Target, a tail terminator from Actinomycetes (possibly a single domain of it): MNDRDLTIAICGLLGELPGWSWSETGTYPADRVGVFYGPIPDAPDTAVGVRVYGGTDDVEVYGPTRSVQLLIRGARNQPDSADKLASLAFLMMQGRMRTGGINHIQRTSFGPLGADGNGREERSENYTIQLDNLEAVLGFAIGAFGIDPFGV

Starting nanobody, numbered sequentially like the target: QVQLQESGGGLVQAGGSLRLSCAASGRTFSIYTVGWFRQAPGKEREFVAAVRPFLGITYNADSVKGRFTISRDNAKNTVSLQMNSLKPEDTAVYYCAAGLSNSLGGKDFPYWGQGTQVTVSS

Computed backbone of the complex, before any changes:
Amino acid sequence: MNDRDLTIAICGLLGELPGWSWSETGTYPADRVGVFYGPIPDAPDTAVGVRVYGGTDDVEVYGPTRSVQLLIRGARNQPDSADKLASLAFLMMQGRMRTGGINHIQRTSFGPLGADGNGREERSENYTIQLDNLEAVLGFAIGAFGIDPFGV
Amino acid sequence: QVQLQESGGGLVQAGGSLRLSCAASGRTFSIYTVGWFRQAPGKEREFVAAVRPFLGITYNADSVKGRFTISRDNAKNTVSLQMNSLKPEDTAVYYCAAGLSNSLGGKDFPYWGQGTQVTVSS
């Protein structure tokens, strides 16, 4: 599973929550939590951006991992809103196993980021995702022919 | 990319049952929303049912609620449509479709099977 497909899978997972929306091409109603690939736009107020930002490609012992950040923005002037959304995302993410090349998902860090200029609290939620070894091996084999720095 | 193949169509008497199956090949079928659509002669294609990949939430068109049940088996890379209490109005070509969006419009399903004929006689 490449990083794009992983990001889309996580967006789809979160979009199954009641009152949350994910669409690769759509605009979301103001009364829903919008799930986004990467950056979150100004609307809707409640939003979650999903971003792969790191990981390891060890295919011999543990299989590859990916670091994923959820950027969560809460409703205007509701200081607990982002925390509530993070708790719902945690229920969907934490301990998720054996879905679409994903072996395991675990939250590794989190923290508040403060409010924006519209009083919308923001929060980061960081997950480590262990990918299935077979998915990693196929992806690694394709990349290995083009990425050996010692073969230059 | 996903390749889809429907099976289980045929001729059945009104009040009878059929089970359609959609077999998929390709990577990560388990992350797709899978839907069934149908097209009767001279009519536009219409949504029948869909199942989401993660929570298994299902949707049914009003015309088939209580009669049709969609289910998925990710271990077998299949989605099934159990059709009970069939009516002559259910006669159509049935298409399996797959997409990554949580939206259920026909445009949200880039991958389509070839279709299977269901004919319900009175």
């Amino acid at each position: 599973m490449n990083d794009r497909d992983l990001t889309i899978a996580i967006c789809g997972l979160l979009g199954e929550l009641p009152g949350w929306s994910w669409s690769e091409t759509g605009t979301y109603p103001a009364d829903r939590v919008g799930v986004f690939y990467g950056p979150i736009p100004d609307a809707p107020d409640t939003a979650v951006g999903v971003r792969v930002y790191g990981g390891t490609d060890d295919v011999e012992v543990y299989g590859p991992t990916r670091s994923v950040q959820l950027l969560i923005r809460g409703a205007r002037n509701q200081p607990d809103s982002a925390d509530k959304l993070a708790s719902l995302a945690f229920l969907m993410m934490q301990g998720r196993m054996r879905t679409g090349g994903i072996n395991h998902i675990q939250r590794t860090s989190f923290g508040p980021l403060g409010a924006d200029g519209n009083g919308r609290e923001e929060r980061s939620e960081n997950y480590t995702i262990q990918l299935d070894n077979l998915e990693a091996v196929l992806g690694f084999a394709i990349g290995a022919f083009g990425i050996d720095p010692f073969g230059v | 990319q996903v390749q889809l193949q429907e099976s289980g169509g045929g001729l059945v008497q009104a009040g009878g049952s059929l089970r359609l199956s959609c077999a998929a090949s390709g990577r990560t079928f388990s992350i797709y929303t899978v839907g069934w659509f149908r097209q009767a002669p001279g009519k536009e294609r219409e949504f029948v049912a869909a199942v989401r990949p993660f929570l298994g939430i299902t949707y049914n068109a009003d015309s088939v609620k209580g009669r049709f049940t969609i289910s998925r088996d990710n271990a077998k890379n299949t989605v099934s449509l159990q059709m009970n209490s069939l009516k002559p109005e259910d006669t159509a070509v049935y298409y399996c479709a797959a997409g990554l969006s949580n939206s259920l419009g026909g445009k949200d399903f880039p991958y389509w099977g070839q279709g299977t004929q269901v004919t319900v006689s009175s």

All structures and changes in binding described here are computed predictions, and none has been measured.

## Candidate 1

The starting nanobody is the first template, the design to beat. In its CDR3, S101 only grazes target W22, S23 and E24, and F109 makes no lasting contact. What does S101K/F109Y do?

Prediction: The candidate is predicted to bind more weakly and is dropped. The model cannot place it reliably, so there are no contacts to show which mutation is responsible.

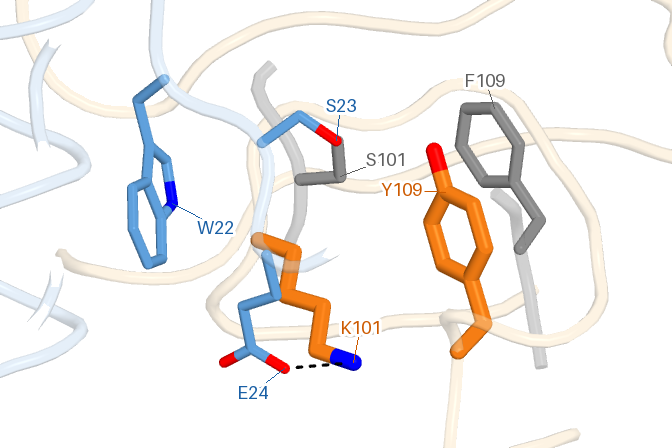
S101K/F109Y near target W22, S23 and E24, with old side chains in gray, new ones in orange and target residues in blue. In every panel, a dashed line is a polar contact in that particular model; the text counts only contacts that most of the models share.

## Candidate 2

Binder F54, in CDR2, rests against target G12, L13, E16 and T99, and its backbone hydrogen-bonds to E16. Does the larger ring of F54W make a difference?

Prediction: It is predicted to bind about as tightly, so the template stays. W54 keeps L13, E16 and T99 and exchanges G12 for target R96. The pose shifts, separating binder I31 from target A9 and breaking the bond from binder N102 to target G12. Gains and losses may cancel.

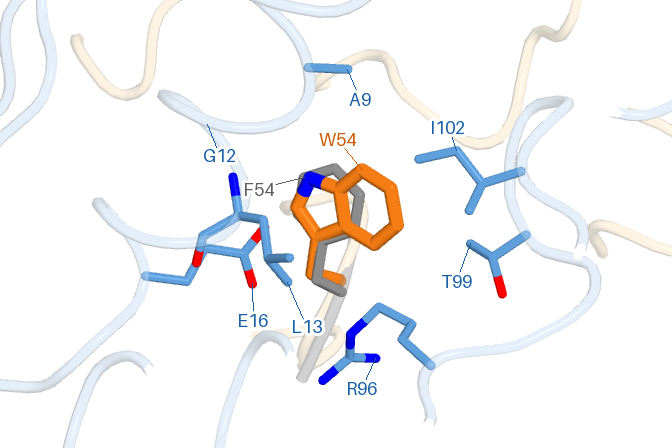
F54W among target L13, E16, R96 and T99.

## Candidate 3

In CDR3, binder N102 hydrogen-bonds to the backbone of target G12 and G15 and leans on W22. What happens when N102S shortens it?

Prediction: By the score the two are level, and the mutation is not kept. Serine bonds to the backbone of target W22 instead. In a shifted pose, binder R27 gains a salt bridge to target D5 but nears the like-charged R4, while binder S30 loses its bond to target G100. This looks like an even trade.

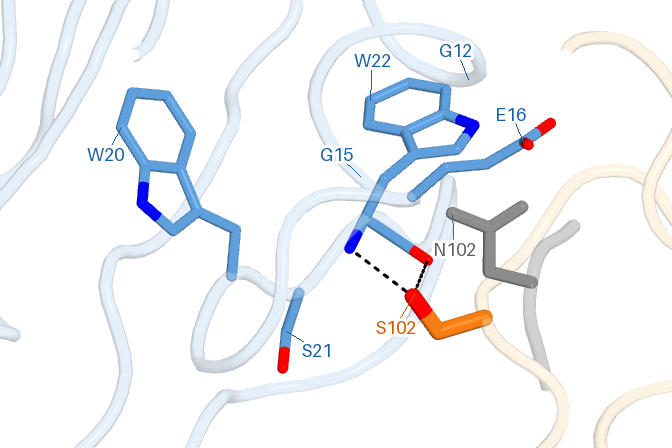
N102S beside target G12, G15 and W22.

## Candidate 4

P53V/N102D replaces a CDR2 proline that just brushes target E16, and puts a negative charge on the residue bonded to the backbone of target G12 and G15. How does the pair fare?

Prediction: It is less likely to bind, by the model, and is set aside. No dependable pose emerges. Aspartate cannot donate hydrogen bonds to backbone carbonyls as asparagine can, and losing proline may loosen CDR2, but neither effect is isolated.

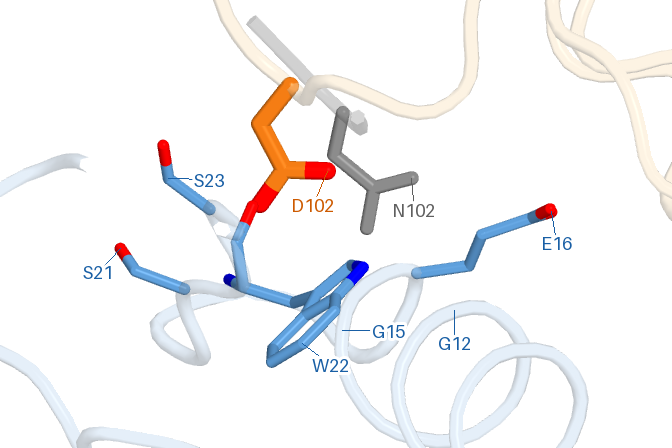
N102D laid onto the earlier design's pose, near target G12, G15 and W22.

## Candidate 5

Binder S30, in CDR1, hydrogen-bonds to the backbone of target G100. Binder L100, in CDR3, lies against target I8. What follows from making both more polar with S30E/L100T?

Prediction: This candidate is predicted to bind more tightly and becomes the template. The pose shifts, with E30 keeping the bond to target G100 and settling against it. T100 still touches I8 and adds hydrogen bonds to target W22 and E24. Binder S101 now bonds to the backbone of E24, and binder N102 trades target G12 for W20. Threonine plausibly suits this partly polar patch because it offers both a methyl and a hydroxyl, though either mutation could account for the gain.

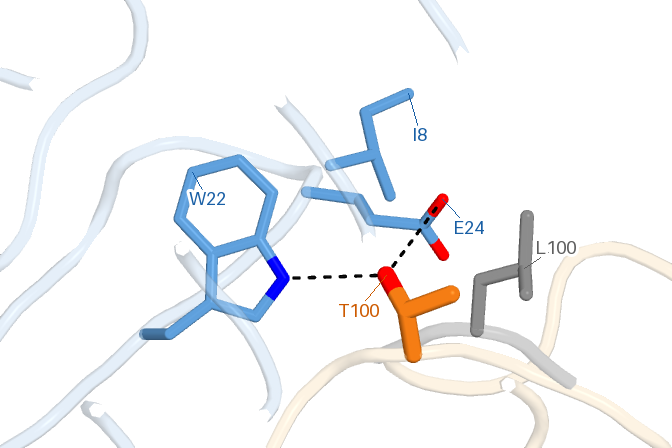
L100T with target I8, W22 and E24.

## Candidate 6

Binder F54 now covers target A9, G12, L13 and E16, while T100 bonds to target W22 and E24. How does leucine serve at both positions in F54L/T100L?

Prediction: The candidate is far inferior by the score, and the template stands. Its placement is uncertain. Removing both a broad aromatic face and a bonding hydroxyl may weaken the hold of CDR2 and CDR3 together.

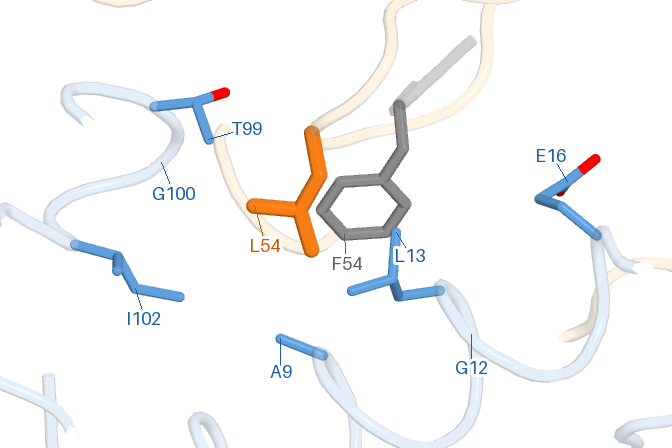
F54L near target A9, G12, L13 and E16.

## Candidate 7

Binder R52, in CDR2, lies alongside target E16. What does reversing its charge with R52E do?

Prediction: R52E is predicted to bind much more weakly and is discarded. The model finds no trustworthy pose, but repulsion between the new glutamate and target E16 is a reasonable inference.

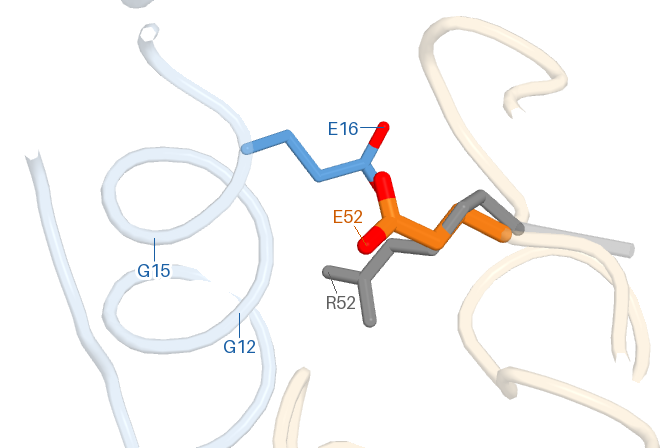
R52E beside target G12, G15 and E16.

## Candidate 8

Binder E30 bonds to target G100, and L55, in CDR2, touches target M92 and E16, bonding to the latter through its backbone. What comes of the aromatic pair E30W/L55Y?

Prediction: The pair is predicted to bind worse and is not kept. W30 spreads over target M1, A9, T99, G100 and I102, and Y55 meets L13 and M92, bonding to the M92 backbone. However, binder positions 54 and 55 lose their backbone bonds to target E16, and S101 loses its bond to target E24. The added surface may not repay those losses.

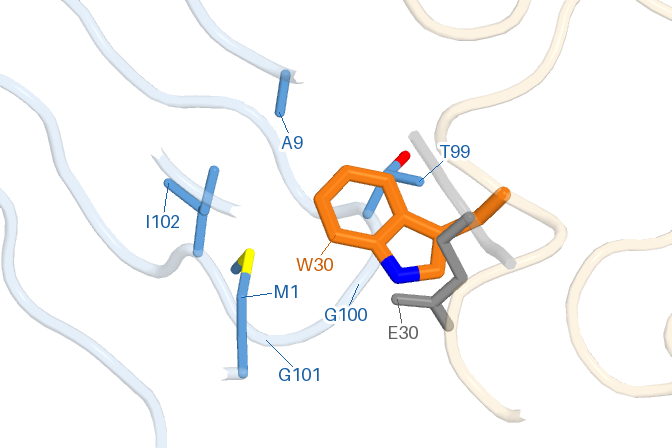
E30W among target M1, A9, T99, G100 and I102.

## Candidate 9

Binder I31, in CDR1, sits against target A9. Binder S101 touches target S23 and bonds to the backbone of E24. Where does I31K/S101G lead?

Prediction: By the model it is much less likely to bind, so the template is unchanged. Without a reliable pose the reasons are tentative: lysine brings charge to a nonpolar contact, while glycine removes a hydroxyl and may make CDR3 floppier.

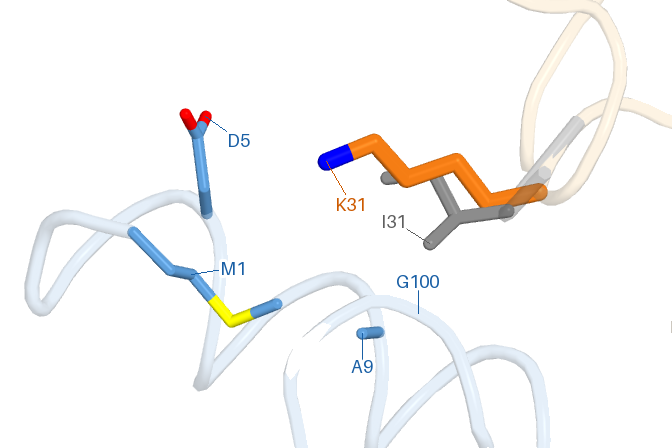
I31K near target M1, D5, A9 and G100.

## Candidate 10

In the current template, binder N102 bonds to the backbone of target G15, W20 and W22 and touches S21. What does N102S do in this setting?

Prediction: It is predicted to bind better and is carried forward. S102 keeps the bonds to G15 and W22 and the contact with S21, and binder P53 comes to rest on target E16. The same mutation is neutral in candidate 3, so the smaller side chain probably suits the pose that comes with S30E/L100T. A mutation's value can depend on the rest of the design.

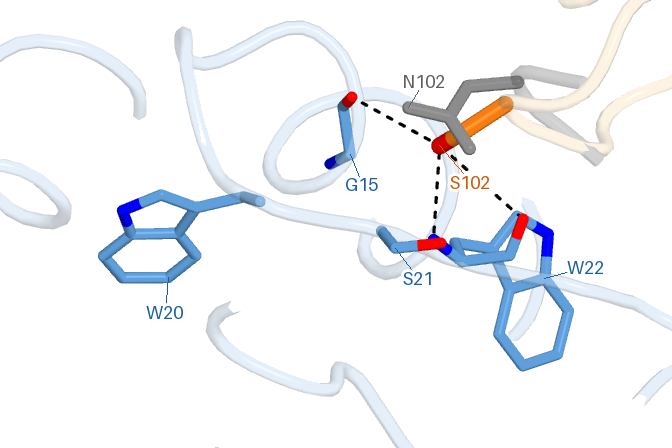
N102S with target G15, W20, S21 and W22.

## Candidate 11

Binder F54 contacts target G12, L13, E16 and T99, and L55 contacts target E16 and M92. Both bond to E16 through their backbones. What if F54W/L55T enlarges one and shrinks the other?

Prediction: Superior by the score, this becomes the template. W54 lies against target A9, L13, E16, R96 and R98 and adds a backbone bond to R96. T55 gives up M92 but bonds to E16 through its hydroxyl, and the backbone bonds to E16 survive. F54W alone is neutral in candidate 2, so the gain may come from T55, from the pairing or from the changed template.

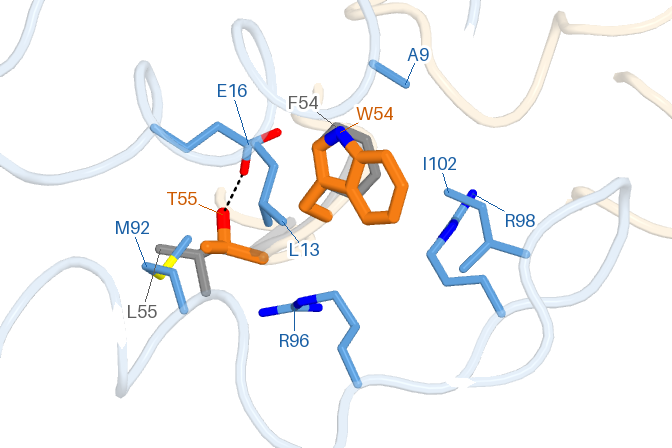
F54W/L55T among target L13, E16, M92, R96 and R98.

## Candidate 12

Binder W54 spans target A9, L13, E16, R96 and R98, and S102 bonds to the backbone of target G15 and W22. How does W54E/S102N compare?

Prediction: It is predicted to bind far worse and is rejected, with no convincing pose. Glutamate might pair with the target arginines, but it lacks the ring's surface and would sit near E16. S102N also undoes an earlier gain, so both mutations may contribute.

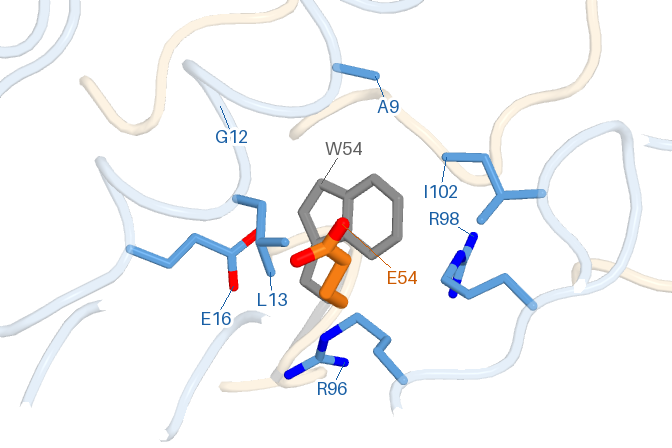
W54E laid onto the earlier design's pose, near target L13, E16, R96 and R98.

## Candidate 13

Binder R52 and P53 both touch target E16, and the P53 backbone bonds to target R98. What happens when R52L/P53K moves the positive charge along by one position?

Prediction: The candidate is much less likely to bind, by the model, and the template holds. L52 still touches E16, and the K53 backbone bonds to E16 rather than R98. Binder W54 loses its bond to target R96. Losing proline may reshape the loop, and leucine cannot complement the charge of E16.

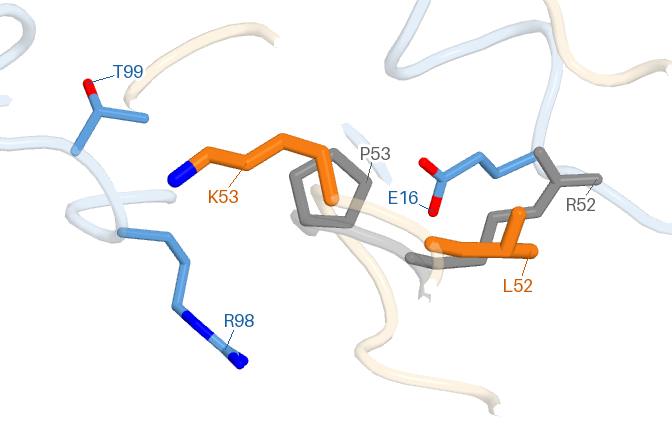
R52L/P53K beside target E16, R98 and T99.

## Candidate 14

Binder E30 now forms a salt bridge with target R98, as well as hydrogen bonds to R98 and G100. Binder T100 touches target I8 and bonds to W22. What is the effect of E30L/T100D?

Prediction: It is predicted to bind much more weakly and is dropped. L30 touches target A9 and G100 but cannot make the salt bridge, and D100 leaves I8 and W22 to bond with target S23 and E24. The pose shifts, bringing binder R27 near the like-charged target R4 and breaking the bonds from W54 to target R96 and from S102 to target G15. The new contacts apparently fail to replace the old.

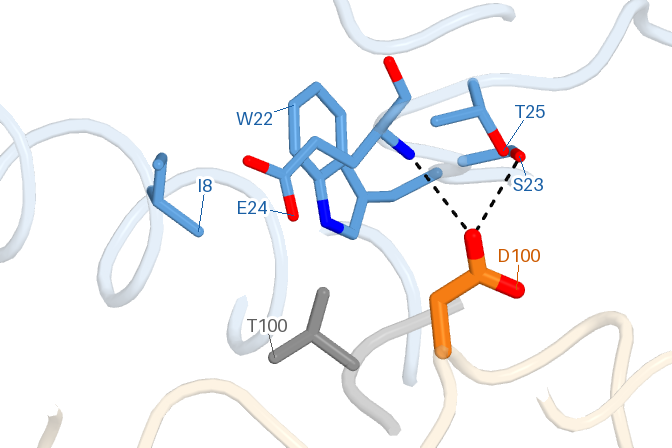
T100D with target I8, W22, S23 and E24.

## Candidate 15

Binder P53 rests on target E16 while its backbone bonds to target R98. What does P53S, with its added hydroxyl, do alone?

Prediction: By the score it is far inferior, and proline stays. S53 hydrogen-bonds to R98 and, through its backbone, to E16, but the pose shifts. The contacts do not explain so large a drop. Proline's rigidity may be what holds CDR2 in shape.

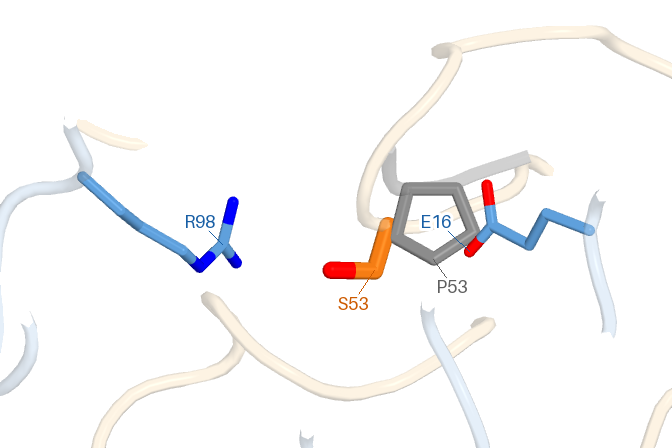
P53S with target E16 and R98.

## Candidate 16

Binder W54 reaches from the target helix at A9, L13 and E16 to the loop at R96 and R98, while S102 bonds to target G15 and W22. How does W54L/S102N fare, keeping position 54 nonpolar?

Prediction: This pair is predicted to bind far worse and is not adopted. In a shifted pose, L54 reaches only target A9 and T99, and N102 bonds to target G12 and W22. Binder T55 loses its backbone bond to target E16. Leucine is probably too small here, although the reversal at 102 may share the cost.

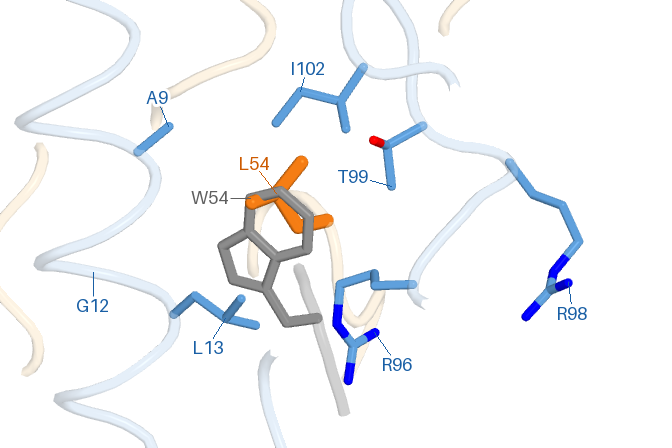
W54L among target A9, L13, R96, R98 and T99.

## Candidate 17

Binder I31 makes a nonpolar contact with target A9, not far from R98. What does the negative charge of I31D bring?

Prediction: The candidate is much less likely to bind, by the model, and isoleucine is retained. D31 forms a salt bridge with R98 but leaves A9, and binder W54 gains contact with target I102 while losing its bond to R96. In the template, binder E30 already pairs with R98, so another acid may add little while costing a useful nonpolar contact.

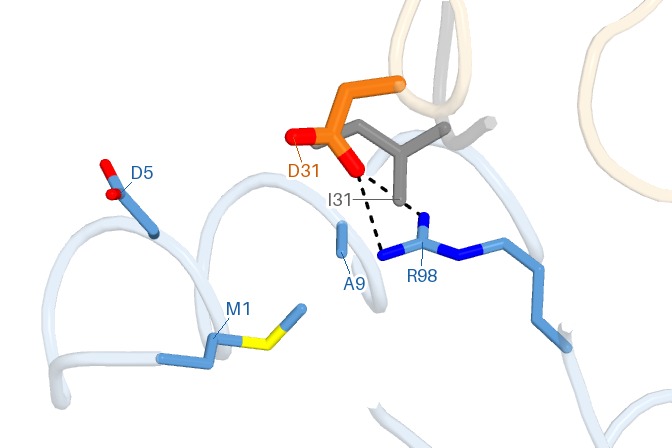
I31D near target M1, D5, A9 and R98.

## The resulting design

The best design is candidate 11, which carries S30E/F54W/L55T/L100T/N102S and is predicted to bind far better than the starting nanobody. Its interface is modelled with confidence.

Final sequence: QVQLQESGGGLVQAGGSLRLSCAASGRTFEIYTVGWFRQAPGKEREFVAAVRPWTGITYNADSVKGRFTISRDNAKNTVSLQMNSLKPEDTAVYYCAAGTSSSLGGKDFPYWGQGTQVTVSS

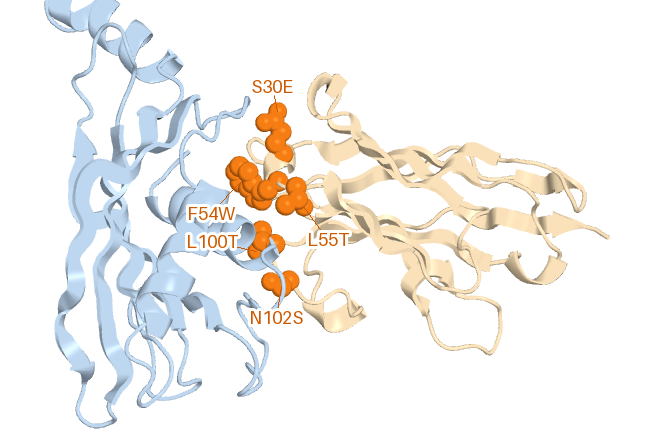
The whole final complex, with the target in pale blue, the binder in pale orange and side chains that differ from the start as orange spheres.

## What this target wants

The predictions favor a CDR2 built around target E16: a positive R52, a rigid P53, a large aromatic at 54 and a small hydroxyl-bearing T55. In that setting W54 bridges the target helix and the loop carrying R96 and R98.

In CDR1, they favor an acidic E30 facing target R98 and a nonpolar I31 against target A9. In CDR3, they favor short polar side chains, with T100 meeting target I8 and W22, and S102 bonding to the backbone of target G15 and W22.

The clearest things to avoid, each shown by a single mutation, are an acid at binder position 31 or 52 and serine in place of P53. Paired mutations also argue, less directly, against leucine or glutamate at 54, aspartate at 100 or 102, and bulky rings at 30 and 55. Above all, the predictions favor preserving the backbone bonds from CDR2 to target E16 and R96, since the candidates seen to lose them fare worse even when they gain other contacts.